# Side-chain choices in a minibinder against elongation factor 1 epsilon-1

The starting design is a helical minibinder of 71 residues. It rests its first two helices, and the loop between them, on a mostly helical face of its target, eukaryotic translation elongation factor 1 epsilon-1 from Cricetulus griseus.

Target sequence: AAAAELKLLEKSLGLRPGNKYSAQGERQIPVLQTNNGPSLTGLATIATHLVKQASKEHLLGSTAEEKALVQQWLEYRITQVDGHSSKEDTHTLLKDLNSYLEDKVYLAGYNITLADILLYYGLHRFIVDLTVQEKEKYLNVSRWFCHIQHYPDIRQHLSSVVFIKNRLYANSH

Starting design: SEFIAILRALKREPRFLKKMSVKEKYSFLANVFFDYNESGVVSPEEEQAFEELFSVIAPGEKFSIDFVLNN

Folding the sequences together gives this model.
Amino acid sequence: AAAAELKLLEKSLGLRPGNKYSAQGERQIPVLQTNNGPSLTGLATIATHLVKQASKEHLLGSTAEEKALVQQWLEYRITQVDGHSSKEDTHTLLKDLNSYLEDKVYLAGYNITLADILLYYGLHRFIVDLTVQEKEKYLNVSRWFCHIQHYPDIRQHLSSVVFIKNRLYANSH
Amino acid sequence: SEFIAILRALKREPRFLKKMSVKEKYSFLANVFFDYNESGVVSPEEEQAFEELFSVIAPGEKFSIDFVLNN
């Protein structure tokens, strides 16, 4: 699962295939073996490495504040999104994220970052199962997810989640 | 330095870091160190910045730089 997502990320970043991933321990934490250095462990560490390998470091944020925020969202993905499976946990997560996104297009700053990409991949399994009423309840999450899924090369083979766009923007000013 | 600026930004806006377990907090700090510290060595100024951040996100917990470095 984690290795498959990292290959998705490689393609979204324009990297050629060739990286080899393994899993470590009971939690199946992804590991990337580098050619000339120590292995890299963990989704956040590996994803950051891939961004640098692709020469797309702007995806990590432009200012110290944006970089700090991107790092926080990567940790949020690992600890809050990946660690939860119950419907109640999912709705708490979506409620909190919806509140955060009320006045935002992106998770960090004014441009797409690695935070948006990894959160999109991590939330896809939850968003795909939402009812129309739930999508309306989490309107800001729905707007954000819809926006990110239409970026070139991000969604790839993942199913497109259907939204009724006039409802997403009914309260826009 | 950029690394210290990032630690100070995290201190100003800790957001959901306060809700994480102590183990998760150290893992996070290790990740930030790995991603942005270029020397591999923690200066006294950097150690102070870590300690100040930790005091905000984990009040009442004793900070140990060794837990950051051994992650």

All structures and outcomes here are computed predictions, not measurements, and real binding may differ.

On the binder's first helix, I6, A9 and L10 lie along the target stretch from A64 to Q72, while E2 and R12 form salt bridges with target K67 and E65, respectively. The loop brings F16 and L17 against target Q72. On the second helix, F28, D35 and Y36 gather around target Q71, and F34 covers target L40 and T45.

Mutations always refer to the binder. Each variant is compared with its parent sequence, the best design up to that point.

## 1. A5H

Q: What does A5H do in the first helix?

A: It is expected to hurt, though with some doubt, and the parent sequence stays. Alanine only grazes target A64, and the larger histidine does no more. Elsewhere, binder R15 gains contact with target Y100. These contacts do not explain a decline.

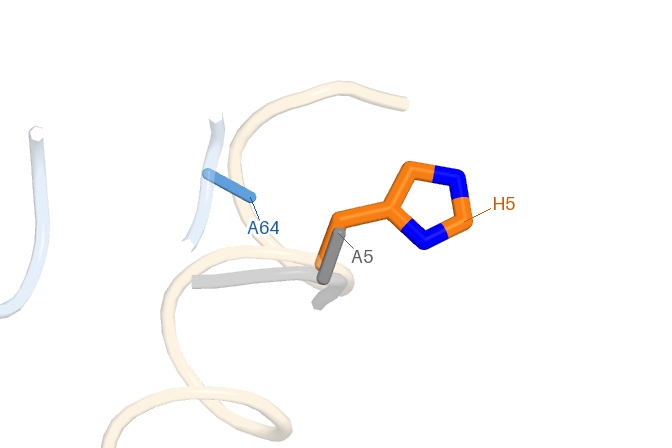
A5H beside target A64, with the old side chain in gray, the new one in orange and the target in blue. Each close-up shows one of several predicted models, with close polar atoms joined by dashes; some don't hold up in repeat predictions, and the text doesn't count them.

## 2. M20L

Q: How does M20L fare in the loop after the first helix?

A: This mutation is expected to help, and it enters the parent sequence. Methionine rests against target E75; leucine keeps that contact and also meets target T79. Its branched, less flexible side chain may fit better between these residues, which lie about one helical turn apart.

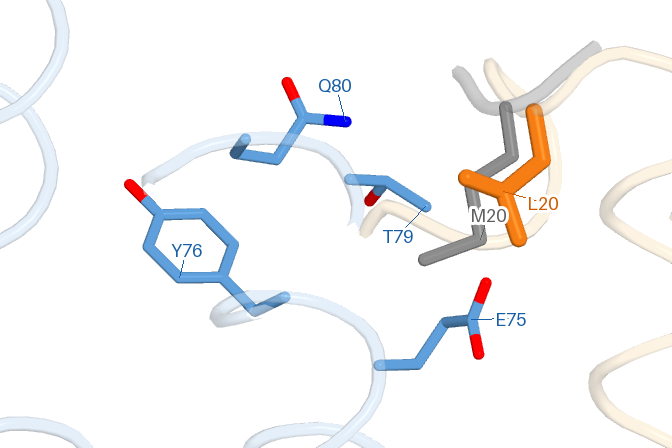
M20L with target E75, Y76, T79 and Q80.

## 3. L10M and D35N

Q: What happens when L10M in the first helix joins D35N in the second?

A: Together they are expected to help, and both are carried forward. Methionine lies against target A68 and Q72, as leucine does. Asparagine keeps aspartate's packing against target T48, its backbone hydrogen bond to K52 and its hydrogen bond to Q71. Binder V32 loses contact with target Q71.

The contacts offer no clear reason for the gain. Removing the charge at position 35 could make that side chain easier to bury, but this variant alone cannot divide the credit.

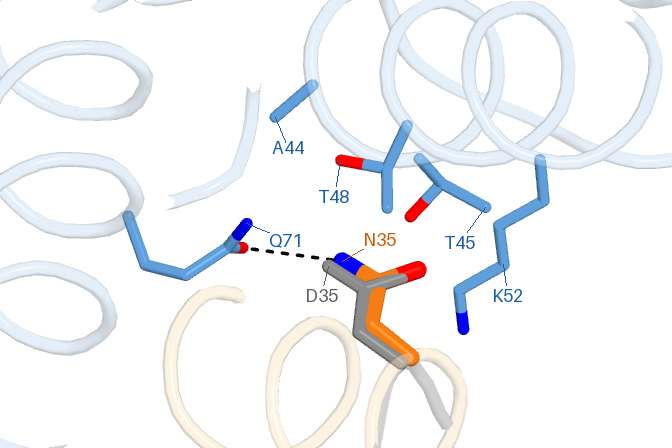
D35N among target A44, T45, T48, K52 and Q71.

## 4. N31P

Q: What is the effect of N31P in the second helix?

A: It is expected to hurt badly and is dropped. Asparagine hydrogen-bonds to target T45, which proline only brushes. Binder N35 also loses its hydrogen bond to target Q71, and binder Y36 its packing against target K67. Proline lacks the backbone amide hydrogen that a helix relies on, so it probably distorts this helix and displaces the next turn.

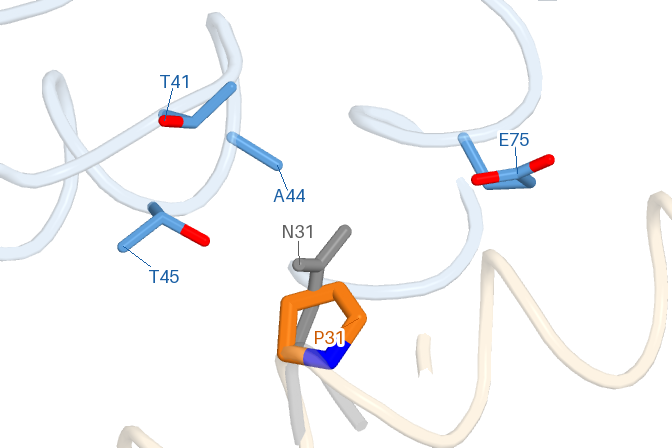
N31P with target T41, A44, T45 and E75.

## 5. R15K

Q: How does the design respond to R15K in the interface loop?

A: The swap is expected to hurt, so arginine stays. Arginine lies against target L69, Q72 and Y100, whereas lysine misses Y100. Binder K19 gains a salt bridge with target D96. Keeping the positive charge is evidently not enough, although the lost contact alone does not establish the cause.

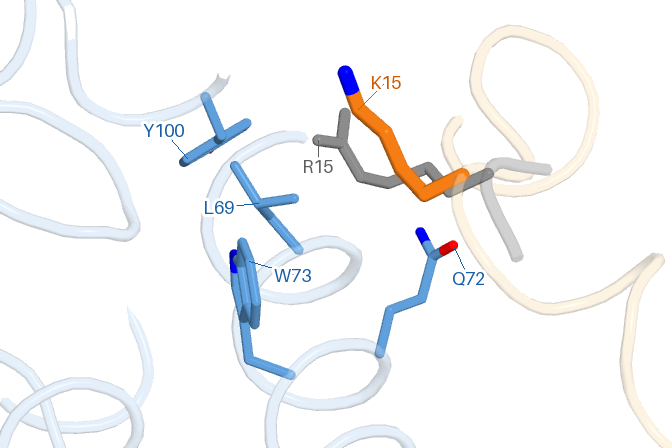
R15K near target L69, Q72, W73 and Y100.

## 6. M10L

Q: What follows when M10L returns leucine to the first helix?

A: Little change is expected, and the parent sequence keeps methionine. Both side chains sit against target A68 and Q72, and binder N35 adds a hydrogen bond to target T48. Since undoing L10M costs nothing apparent, D35N is the likely source of the gain in variant 3.

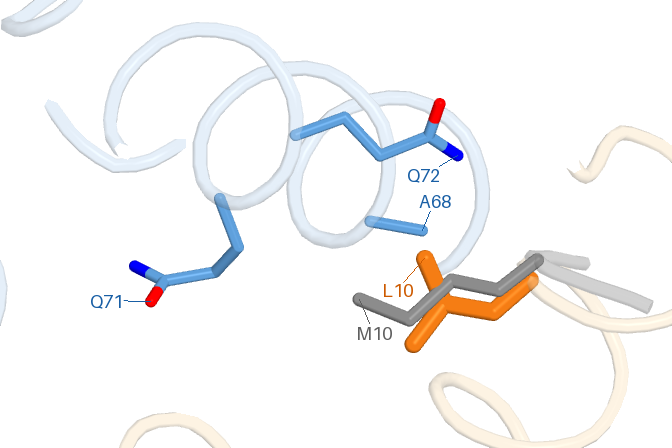
M10L beside target A68, Q71 and Q72.

## 7. N31T

Q: What does N31T do in the second helix?

A: It is expected to help slightly and becomes part of the parent sequence. Threonine gives up asparagine's hydrogen bond to target T45 for glancing contacts with target A44, T45 and Q71. Binder N35 gains a hydrogen bond to target T48, but that bond also appears in variant 6 without benefit. The compact threonine may simply fit here a little better.

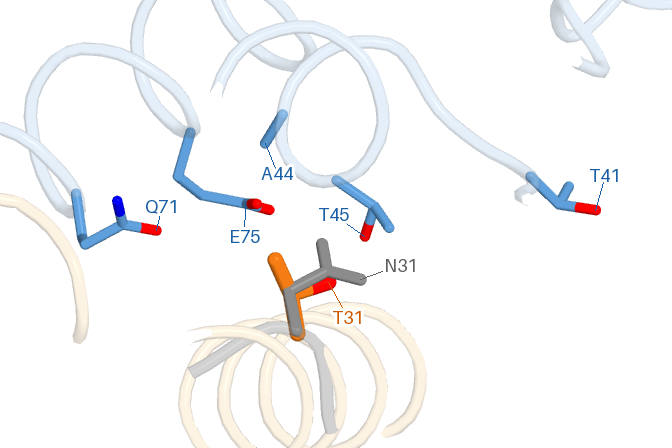
N31T among target T41, A44, T45, Q71 and E75.

## 8. E38P

Q: How does E38P fare in the loop after the second helix?

A: The expected effect is neutral, and the mutation is not kept. Neither residue makes lasting contact with the target, though binder F16 gains contact with target Q80. Compared with helical position 31, this loop presumably accommodates proline's constrained backbone more easily.

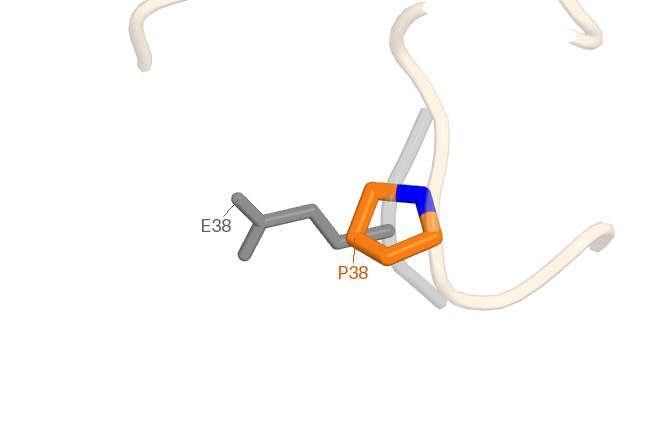
E38P, with no target residue near enough to be drawn.

## 9. F34R and S55Q

Q: What comes of pairing F34R in the second helix with S55Q in the third?

A: The pair is expected to make little difference, leaving the parent sequence in place. Phenylalanine covers target L40 and T45, while arginine only skims target T41 and T45. Position 55 has no stable target contact either way.

Binder P14 gains a backbone hydrogen bond to target Q72, but binder M10 and R15 lose their packing there, and binder E24 leaves target T79. The aromatic ring at position 34 appears dispensable in this combination.

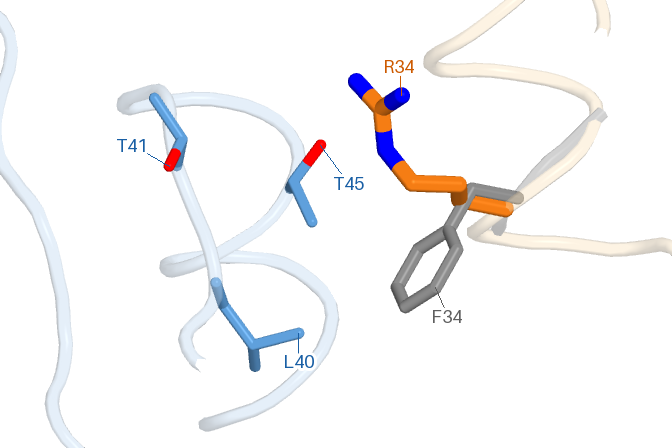
F34R with target L40, T41 and T45.

## 10. Y36Q

Q: What is the effect of Y36Q in the second helix?

A: Glutamine is expected to hurt, and tyrosine is retained. The ring lies against target K67 and Q71, which glutamine hardly reaches. Binder R15 also trades target L69 for W73, and binder F16 picks up target Q80. Lysine and glutamine have nonpolar stems beneath their polar tips, and a broad ring probably covers those stems better than a narrow side chain can.

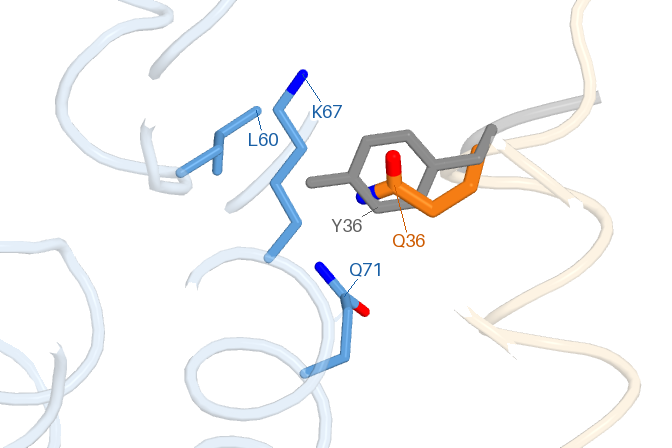
Y36Q near target L60, K67 and Q71.

## 11. R15I

Q: What happens with R15I in the interface loop?

A: No real shift is expected, and the parent sequence stands. Isoleucine keeps arginine's contacts with target L69 and Q72, adding target W73 and a backbone hydrogen bond to Q72. Binder F16 exchanges target Q72 for Q80, binder K19 pairs with target D96, and binder N35 loses its hydrogen bond to target T48. Position 15 seems not to need a charge.

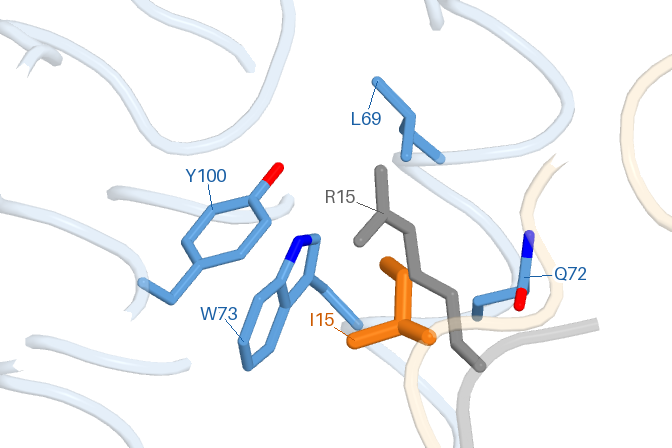
R15I with target L69, Q72, W73 and Y100.

## 12. T31N and N35L

Q: How do T31N and N35L behave together in the second helix?

A: They are expected neither to help nor to hurt, and neither is kept. Asparagine at 31 replaces threonine's light contacts with hydrogen bonds to target T45 and Q71. Leucine at 35 retains the packing against target T48 and the backbone bond to K52, but cannot make asparagine's hydrogen bonds to T48 and Q71. Binder E24 loses target T79. The changes may offset each other, or these hydrogen bonds may matter little.

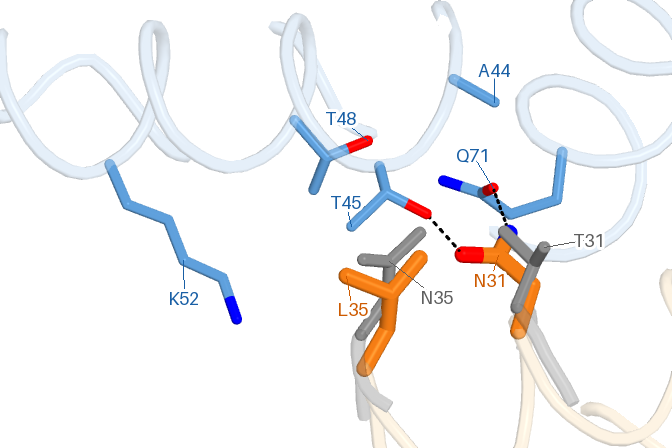
T31N and N35L among target A44, T45, T48, K52 and Q71.

## 13. R15L

Q: What does R15L do in the interface loop?

A: The variant is expected to match the parent sequence, which stays. Leucine adds target W73 and Y100 to arginine's contacts with L69 and Q72. Meanwhile, binder R12 loses its salt bridge with target E65, and binder N35 its hydrogen bond to target T48. Wider packing in one place need not improve the whole interface.

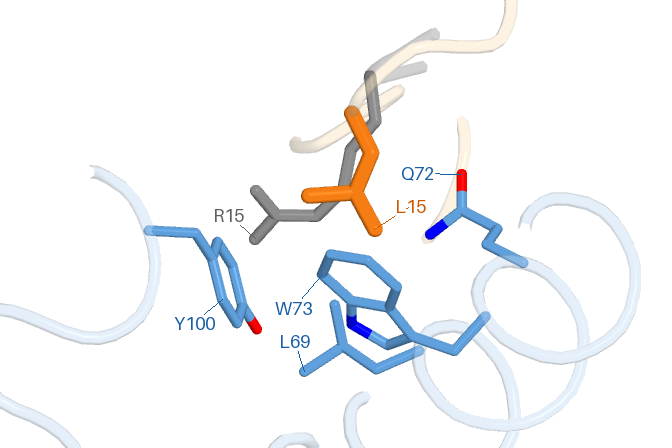
R15L beside target L69, Q72, W73 and Y100.

## 14. M10N and R12K

Q: What follows from M10N and R12K, both in the first helix?

A: The expected result is about even, so neither is adopted. Asparagine still rests on target A68 and replaces methionine's packing against target Q72 with a hydrogen bond. Lysine loses arginine's salt bridge with target E65, and binder R15 slips off target Q72. A polar residue may be tolerated at position 10 because it finds a polar partner.

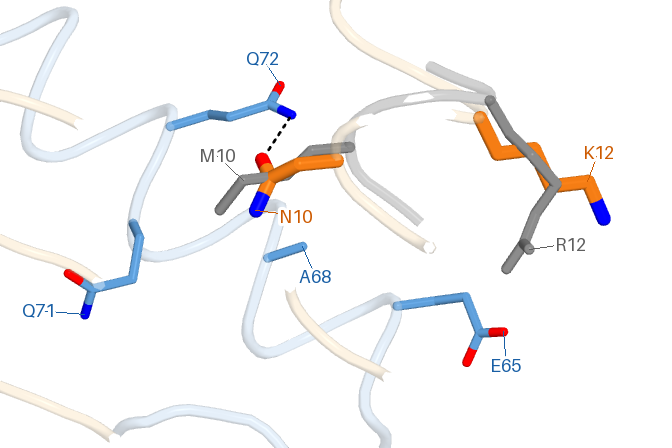
M10N and R12K with target E65, A68, Q71 and Q72.

## 15. R15L and F34R

Q: How does R15L in the loop combine with F34R in the second helix?

A: Little net effect is expected, and the parent sequence is unchanged. Leucine again extends the contacts of position 15 to target W73 and Y100. At 34, packing against target L40 and T45 gives way to faint contact with T41 and T45. Binder K19 gains a salt bridge with target D96. Since R15L alone is neutral, F34R probably costs little.

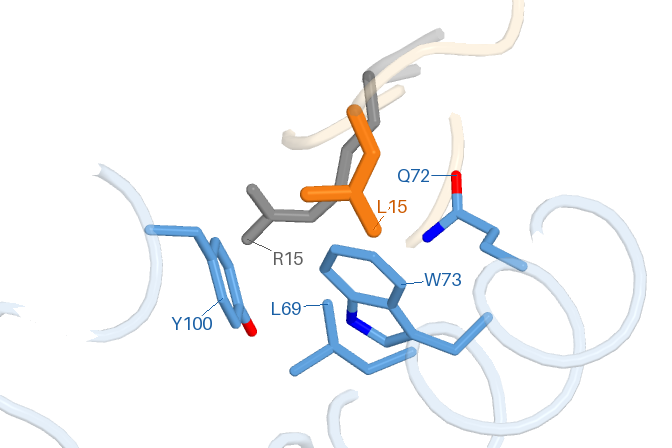
R15L in the double mutant, with target L69, Q72, W73 and Y100.

## 16. R12K

Q: What does R12K do on its own in the first helix?

A: It is expected to be neutral and is not carried forward. The salt bridge with target E65 disappears, lysine finds no lasting partner, and binder M10 loses contact with target Q72. The bridge may contribute little, as is common when water competes for both charges.

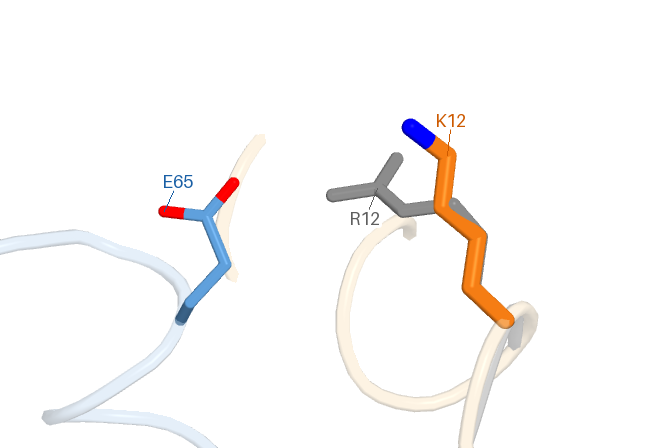
R12K beside target E65.

## 17. N35L and F67L

Q: What happens when N35L in the second helix accompanies F67L in the fourth?

A: No appreciable change is expected, so the parent sequence remains. Leucine at 35 again keeps the packing against target T48 and the backbone bond to K52 while losing the hydrogen bonds to T48 and Q71. Binder position 67 has no lasting target contact in either form.

Binder R15 gains target W73, while binder M10, R12 and E24 lose target Q72, E65 and T79, respectively. With no asparagine at 31 to compensate, this suggests that being uncharged matters more at 35 than side-chain hydrogen bonding.

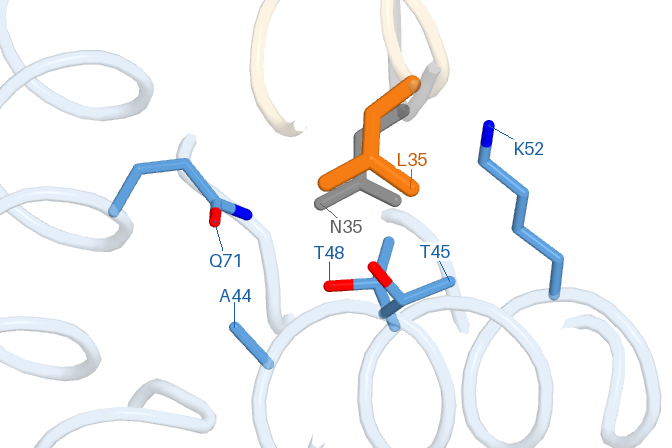
N35L with target A44, T45, T48, K52 and Q71.

## 18. R15Y

Q: How does R15Y fare in the interface loop?

A: Tyrosine is expected to do about as well as arginine, which stays. It keeps contact with target L69 and trades target Q72 for Y100. Binder P14 gains a backbone hydrogen bond to target Q72, and binder K19 a salt bridge with target D96. Such tolerance at position 15 leaves lysine's poorer result unexplained.

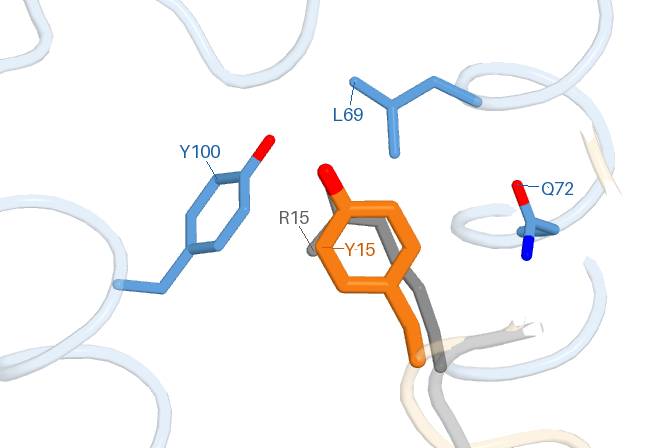
R15Y near target L69, Q72 and Y100.

## 19. M10A and N71Q

Q: What comes of M10A in the first helix with N71Q at the binder's C-terminus?

A: This pair is expected to hurt slightly and is set aside. Alanine only grazes target A68 and Q72, where methionine sits snugly, and the binder's terminal residue has no stable target contact either way. Binder F34 loses target L40 and T45, while binder P14 gains a backbone hydrogen bond to target Q72. Lost bulk at position 10 is a plausible cause, though neither mutation is tested alone.

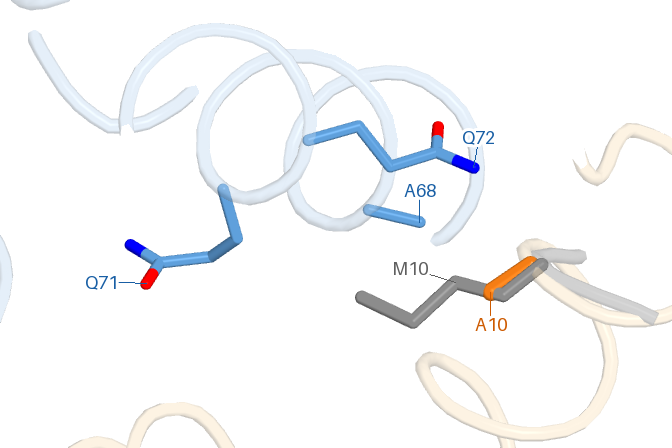
M10A beside target A68, Q71 and Q72.

## The best design

Variant 7 is the best overall. It carries L10M, M20L, N31T and D35N, which together are expected to help greatly relative to the start, and its interface is predicted with confidence.

Final sequence: SEFIAILRAMKREPRFLKKLSVKEKYSFLATVFFNYNESGVVSPEEEQAFEELFSVIAPGEKFSIDFVLNN

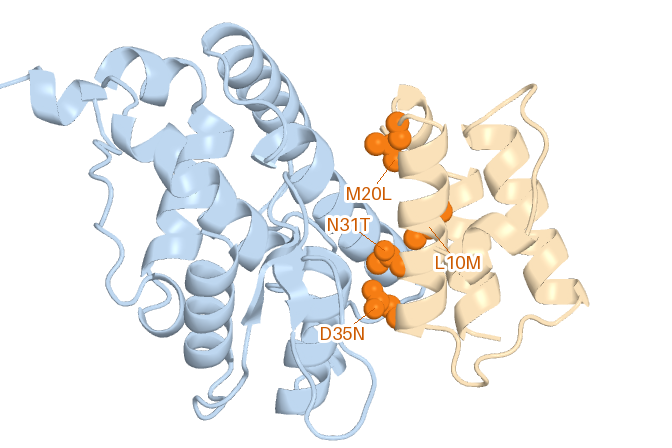
The final complex, with the target in pale blue, the binder in pale orange and side chains that differ from the start as orange spheres.

## What this target wants from a binder

The predictions favor a binder that covers the helical target stretch from A64 to T79 and reaches across to target T45, T48 and K52. Binder I6, F16, L17 and F28 supply much of the modelled packing, although no variant tests them.

The clearest preferences on the binder are leucine over methionine at 20, against target E75 and T79, and tyrosine over glutamine at 36, across target K67 and Q71. Position 35 appears to want an uncharged side chain, with asparagine and leucine both serving, and threonine has a slight edge at 31. Position 10 accepts methionine, leucine or asparagine, all large enough to engage target A68 and Q72. Position 15 accepts arginine, isoleucine, leucine or tyrosine, while the salt bridge at 12 and the ring at 34 seem optional.

Above all, the predictions argue against proline at 31, within the second helix. They also disfavor lysine at 15, probably histidine at 5, and possibly a side chain as small as alanine at 10.